# A nanobody against GreAB, substitution by substitution

We start with a nanobody of 124 residues that sits against a patch of mostly β-strand on transcription elongation factor GreAB, from an unclassified Colwellia. Every structure and outcome here is a computed prediction, and none comes from an assay.

The target, possibly a single domain of the protein: MMKKQIIINDILAHLSAELSAIKTAANNAHLAATDDQSVAETQYDTLAIEASYLAEGQSRRVHDIQQAKQAIERFIIYNFEERIPVSIGALVKITPEKGEDKWYFIAPAAGGFQGVLNRKPYTVITPNSPMAKALIGKSIDDDVALTIGTNKQYYLVSGIY

The starting nanobody: QVQLVESGGGLVQAGGSLRLSCAASRRTVILFAMAWFRQAPGKEREFVAKIQYRFPKTTYGDSVKGRFTISRDNAEYLVYLQMDSLKPEDTAVYYCAASDRPGGLRPADDEDYWGQGTQVTVSS

Numbering runs sequentially along each chain, with no antibody scheme. The nanobody's CDR2 holds Gln52, Arg54, Phe55 and Lys57 against a surface that mixes the target's acidic Glu97, Asp141 and Asp143 with its Tyr154, Tyr155 and Leu156. Phe32 reaches in from CDR1, while Pro102 and Gly103 of CDR3 lie along the strand carrying target Asp143.

We make each design from the current lead, the best so far, and compare it with that lead. Substitutions are always in the nanobody.

## F32Y, R54Y and F55H

Phe32 and Arg54 both rest on target Tyr154, and Arg54 forms a salt bridge with Glu97. Phe55 touches the target's Pro96, Glu97, Asp143 and Tyr154 through Leu156.

The sequence containing these substitutions is predicted to bind far more loosely, with no reliable pose. Losing a salt bridge while making a well-packed ring more polar may be too costly.

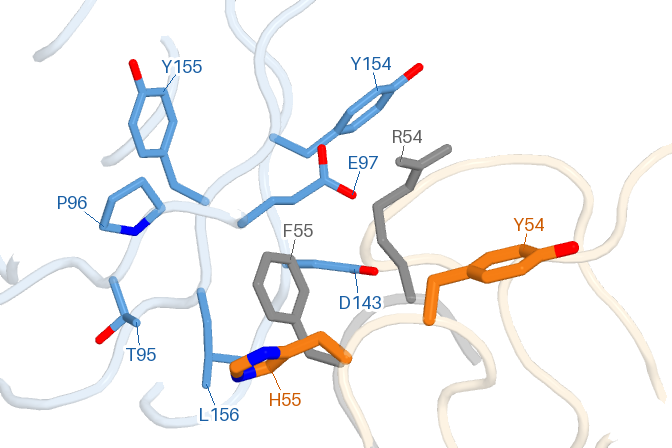
F55H and R54Y overlaid on the lead's pose near Glu97 and Tyr154, with old side chains gray, new ones orange and target residues blue. Only one of the repeated predictions is pictured each time, with dashes for its possible hydrogen bonds; the text counts only contacts that most of the models share.

## R54F, F55Y and K57N

Here Arg54 and Phe55 change along with Lys57, which lies against target Asp141 and Leu156.

Introduce these and what you get is a steep decline in predicted binding, and no dependable placement. Removing two positive charges beside an acidic surface is a plausible cause.

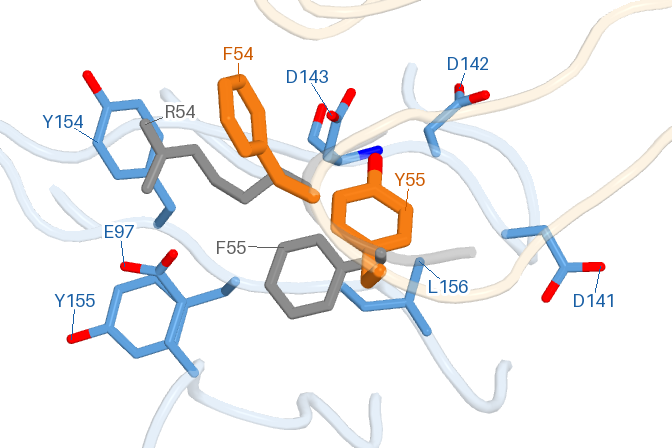
F55Y and R54F overlaid on the lead's pose near Glu97, Asp143 and Tyr154.

## F32I, R54L and F55M

The three residues that share target Tyr154 now become nonaromatic and hydrophobic.

On evaluation, this binder is expected to bind much more weakly than the current lead, and its position is uncertain. Greasy side chains may be poor stand-ins for flat rings and a charge partner for Glu97.

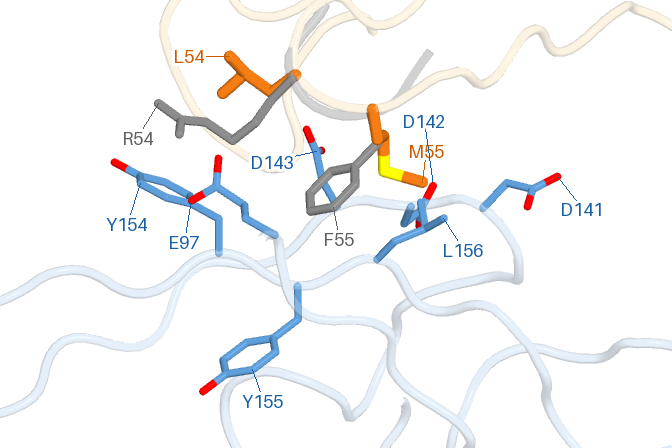
F55M and R54L overlaid on the lead's pose near Glu97, Tyr154 and Leu156.

## Q52N, G104K and L105A

Gln52 hydrogen-bonds to the backbone of target Asp141. Gly104 and Leu105 have no lasting contact.

If we introduce these, what we see is tighter predicted binding, and this becomes the current lead. Asn52 hydrogen-bonds to target Asp143, Lys104 leans on Asp142, and Ala105 touches Asp141 while its backbone bonds to Asp142. Arg54 keeps its salt bridge but loses its packing on Glu97, and Phe55 slips off Pro96 and Asp143. A closer fit to the acidic strand probably outweighs those losses, though we cannot credit any one substitution.

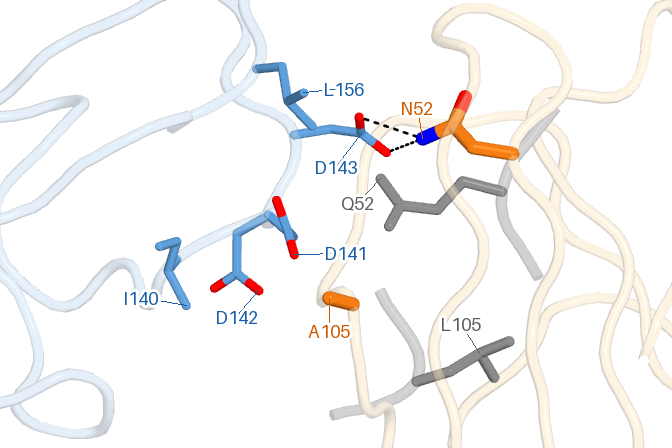
Q52N and L105A beside target Asp141, Asp142 and Asp143.

## N52T, R54G and K104G

These residues engage target Asp143, Glu97 and Asp142, respectively.

Should these substitutions be made, modelled recognition of the target deteriorates sharply, leaving no trustworthy pose. Glycine replaces neither positive side chain, so the acids likely go without partners.

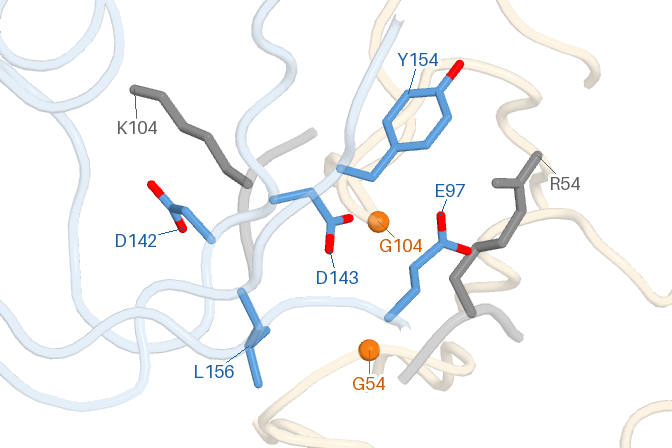
R54G and K104G overlaid on the lead's pose near Glu97 and Asp142.

## R54S, F55L and K57Y

In the current lead, Arg54 and Lys57 form salt bridges with target Glu97 and Asp141, and Phe55 lies on Glu97 and Tyr154 through Leu156.

This sequence is computed to bind far more loosely and finds no settled position. Both salt bridges and the ring go together, and any of them could matter.

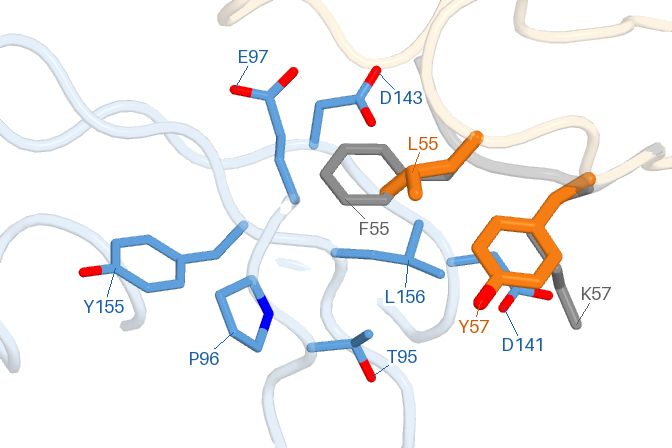
F55L and K57Y overlaid on the lead's pose near Asp141, Tyr155 and Leu156.

## F55Y

Now we add just a hydroxyl to Phe55, the ring against target Glu97, Tyr154, Tyr155 and Leu156.

Introduce it and you get a large drop in predicted binding, with no convincing pose. Here the cause is isolated. Perhaps the site has no room for the hydroxyl, or buries it without a partner.

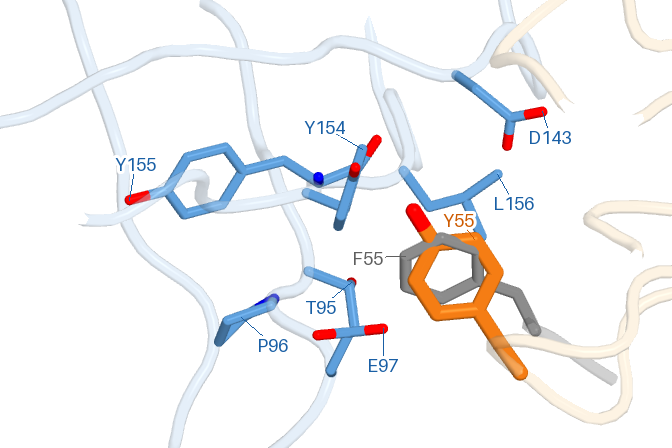
F55Y among target Pro96, Glu97, Tyr154 and Leu156.

## F32E

Phe32 currently touches target Asp143 and Tyr154.

Evaluated with F32E, the binder is predicted to hold much more weakly than the current lead, and cannot be placed reliably. In this setting, trading a ring for a negative charge near Asp143 may be the difficulty.

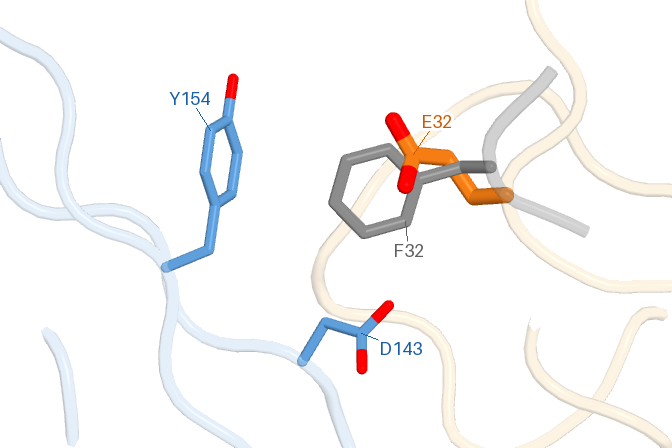
F32E beside target Asp143 and Tyr154.

## F32H, F55Y and A105Y

Both phenylalanines contact target Tyr154, while Ala105 sits against Asp141 and bonds through its backbone to Asp142.

If we introduce this trio, we see far looser computed binding and no clear pose. F55Y was enough for that alone, so we learn little about its companions.

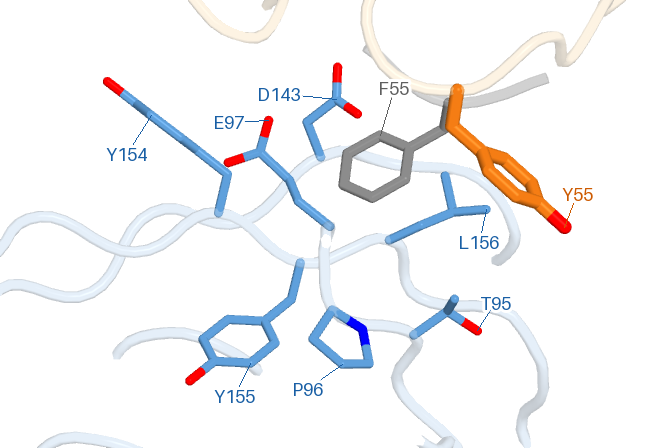
F55Y overlaid on the lead's pose near Glu97, Tyr154 and Leu156.

## Y53F

Tyr53, in CDR2, makes no consistent contact with the target.

Should it lose its hydroxyl, predicted recognition improves, and we carry Y53F forward. Phe53 stays clear of the target too, but Phe55 regains target Asp143, Pro102 meets Val144, and Lys104 hydrogen-bonds to the backbone of Gly137. The effect seems indirect, perhaps through how the loop settles.

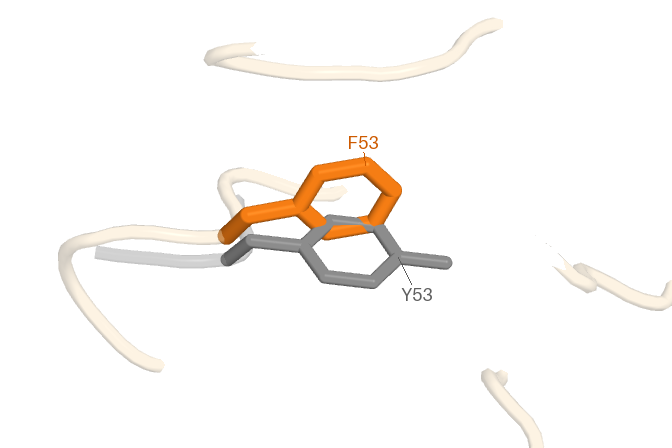
Y53F, with no target residue near enough to draw.

## N52R, R54L and P102N

Asn52 bonds to target Asp143, Arg54 pairs with Glu97, and Pro102 nestles against Asp143, Val144, Ala145 and Tyr154.

The sequence containing these is expected to bind far more loosely, without a credible pose. An arginine at 52 apparently does not make up for one lost at 54, and removing proline may also slacken CDR3.

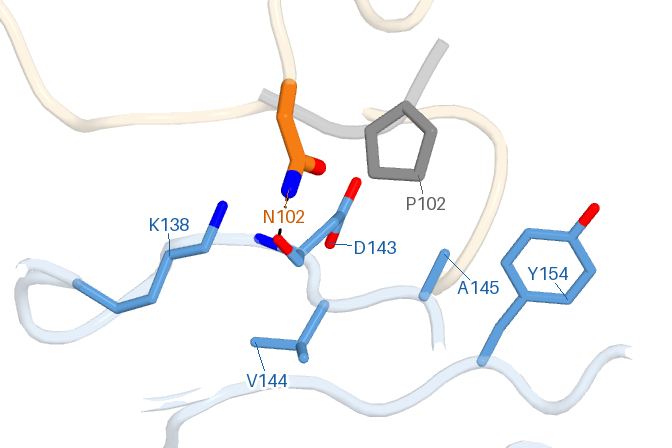
P102N near target Asp143, Val144, Ala145 and Tyr154.

## F32S, K57R and K104G

Phe32 rests on target Tyr154 and Lys57 pairs with Asp141. Lys104 forms a salt bridge with Asp142 and reaches the Gly137 backbone.

Introduce these and predicted binding falls steeply, with the placement unresolved. K57R preserves the charge, so the lost lysine at 104 or ring at 32 may matter more, but we cannot separate them.

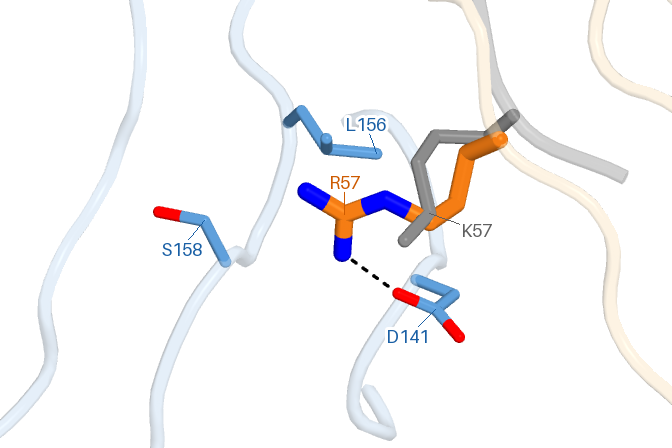
K57R near target Asp141 and Leu156.

## N52M, G103L and A105I

The Asn52 side chain and Gly103 backbone hydrogen-bond to target Asp143, and the Ala105 backbone to Asp142.

On evaluation, this design is modelled as a much weaker binder than the current lead, with no secure pose. Methionine cannot replace the amide's hydrogen bond, and added bulk probably pushes CDR3 off the strand.

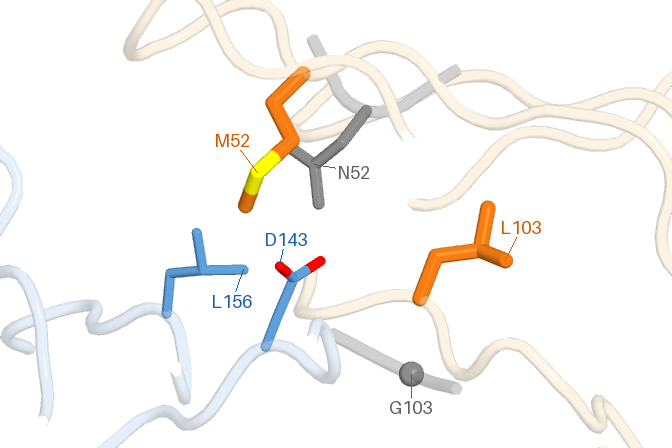
N52M and G103L near target Asp143 and Leu156.

## F32E, T58L and E111Y

Phe32 lies on target Tyr154, while Thr58 and Glu111 have no regular contact.

If we introduce these, we see tighter predicted binding, and we have a new lead. Glu32 sits near the like charge of target Asp143, Leu58 only grazes Asp141, and Tyr111 stays off the target. Thr59 now packs against and hydrogen-bonds to Asp141, and Phe55 recovers Pro96. Meanwhile Pro102 leaves Val144, Lys104 releases Gly137, and Gly103 loosens its hydrogen bonding to Asp143, keeping the backbone-to-backbone link.

F32E alone was strongly unfavorable in an earlier lead, so its effect seems to depend on context, including Phe53 or the accompanying substitutions. The contacts do not fully explain the reversal.

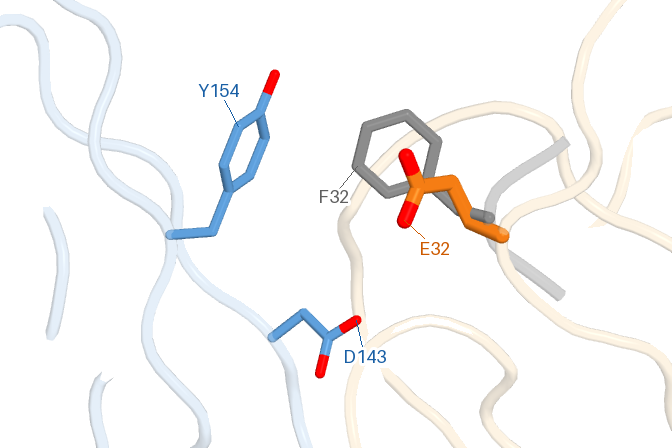
F32E next to target Asp143 and Tyr154.

## L58F, K104R and R106A

Leu58 brushes target Asp141, and Lys104 lies against Lys138 and Asp142. Arg106 hydrogen-bonds to the Ile140 backbone and packs on Arg83 despite their shared charge.

Should these be made, computed recognition worsens greatly, and no pose is dependable. Losing the Arg106 hydrogen bond may cost more than relieving the repulsion gains, though the larger residues at 58 and 104 could contribute.

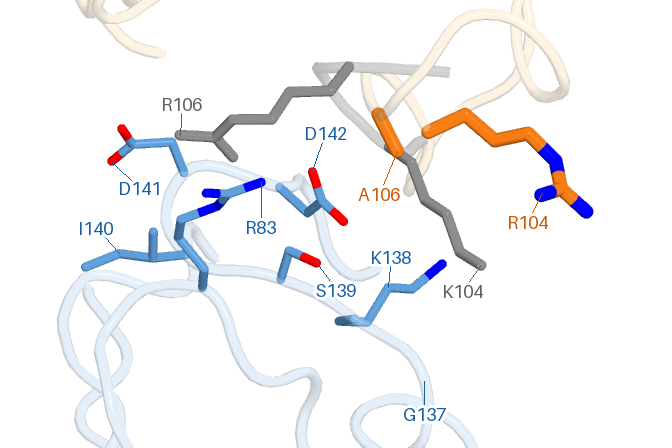
K104R and R106A near target Arg83, Lys138, Ile140 and Asp142.

## K50A

Lys50 makes only glancing contact with target Asp141.

The sequence containing K50A is predicted to bind about as tightly, so the lead stays. Ala50 is out of contact, while Arg106 gains a salt bridge with target Asp141, Pro102 regains Val144, and Gly103 recovers its bonding to Asp143. These may offset whatever the lysine offered.

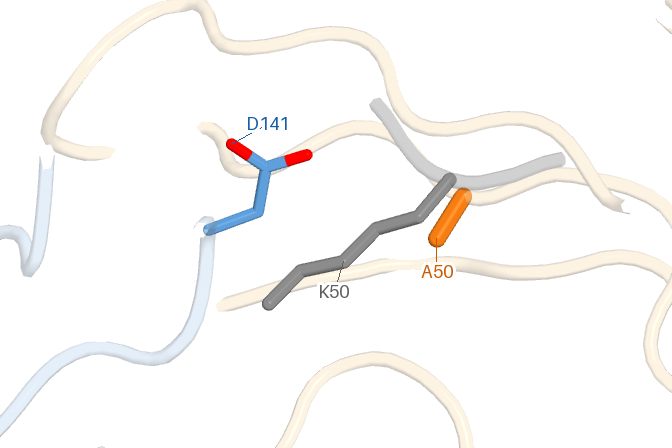
K50A near target Asp141.

## What this target wants

The best design carries F32E, Q52N, Y53F, T58L, G104K, L105A and E111Y. It is predicted to bind far better than the start, with a confidently modelled interface.

Its sequence: QVQLVESGGGLVQAGGSLRLSCAASRRTVILEAMAWFRQAPGKEREFVAKINFRFPKLTYGDSVKGRFTISRDNAEYLVYLQMDSLKPEDTAVYYCAASDRPGKARPADDYDYWGQGTQVTVSS

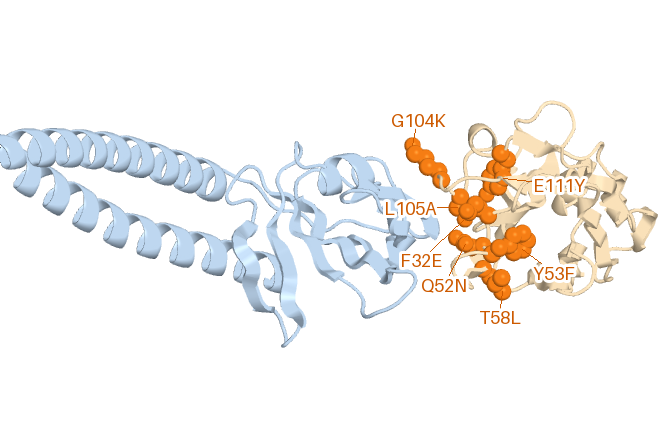
The final complex, with the target pale blue, the nanobody pale orange and side chains that differ from the start as orange spheres.

The predictions favor phenylalanine at nanobody position 55, against target Pro96, Glu97 and Tyr154 through Leu156, where even an added hydroxyl is costly. Around it they favor partners for the target's acids: Arg54 for Glu97, Lys57 and Thr59 for Asp141, and Asn52 for Asp143. Every design replacing Arg54 fares far worse, although it is never changed alone.

In CDR3, they favor compact Pro102, Gly103 and Ala105 along the strand from Asp142 to Ala145, with Lys104 beside Asp142 and Arg106 reaching the Ile140 backbone. Framework Asp62 adds a salt bridge to target Arg83. Away from direct contact, Phe53 helps, while Lys50 appears dispensable.

The models caution against removing the positive charges at 54, 57 and 104, altering the Phe55 ring, or crowding the CDR3 backbone, though most of that evidence comes from combined substitutions. They accept Glu32 only in company, so it is no general recommendation beside this acidic surface.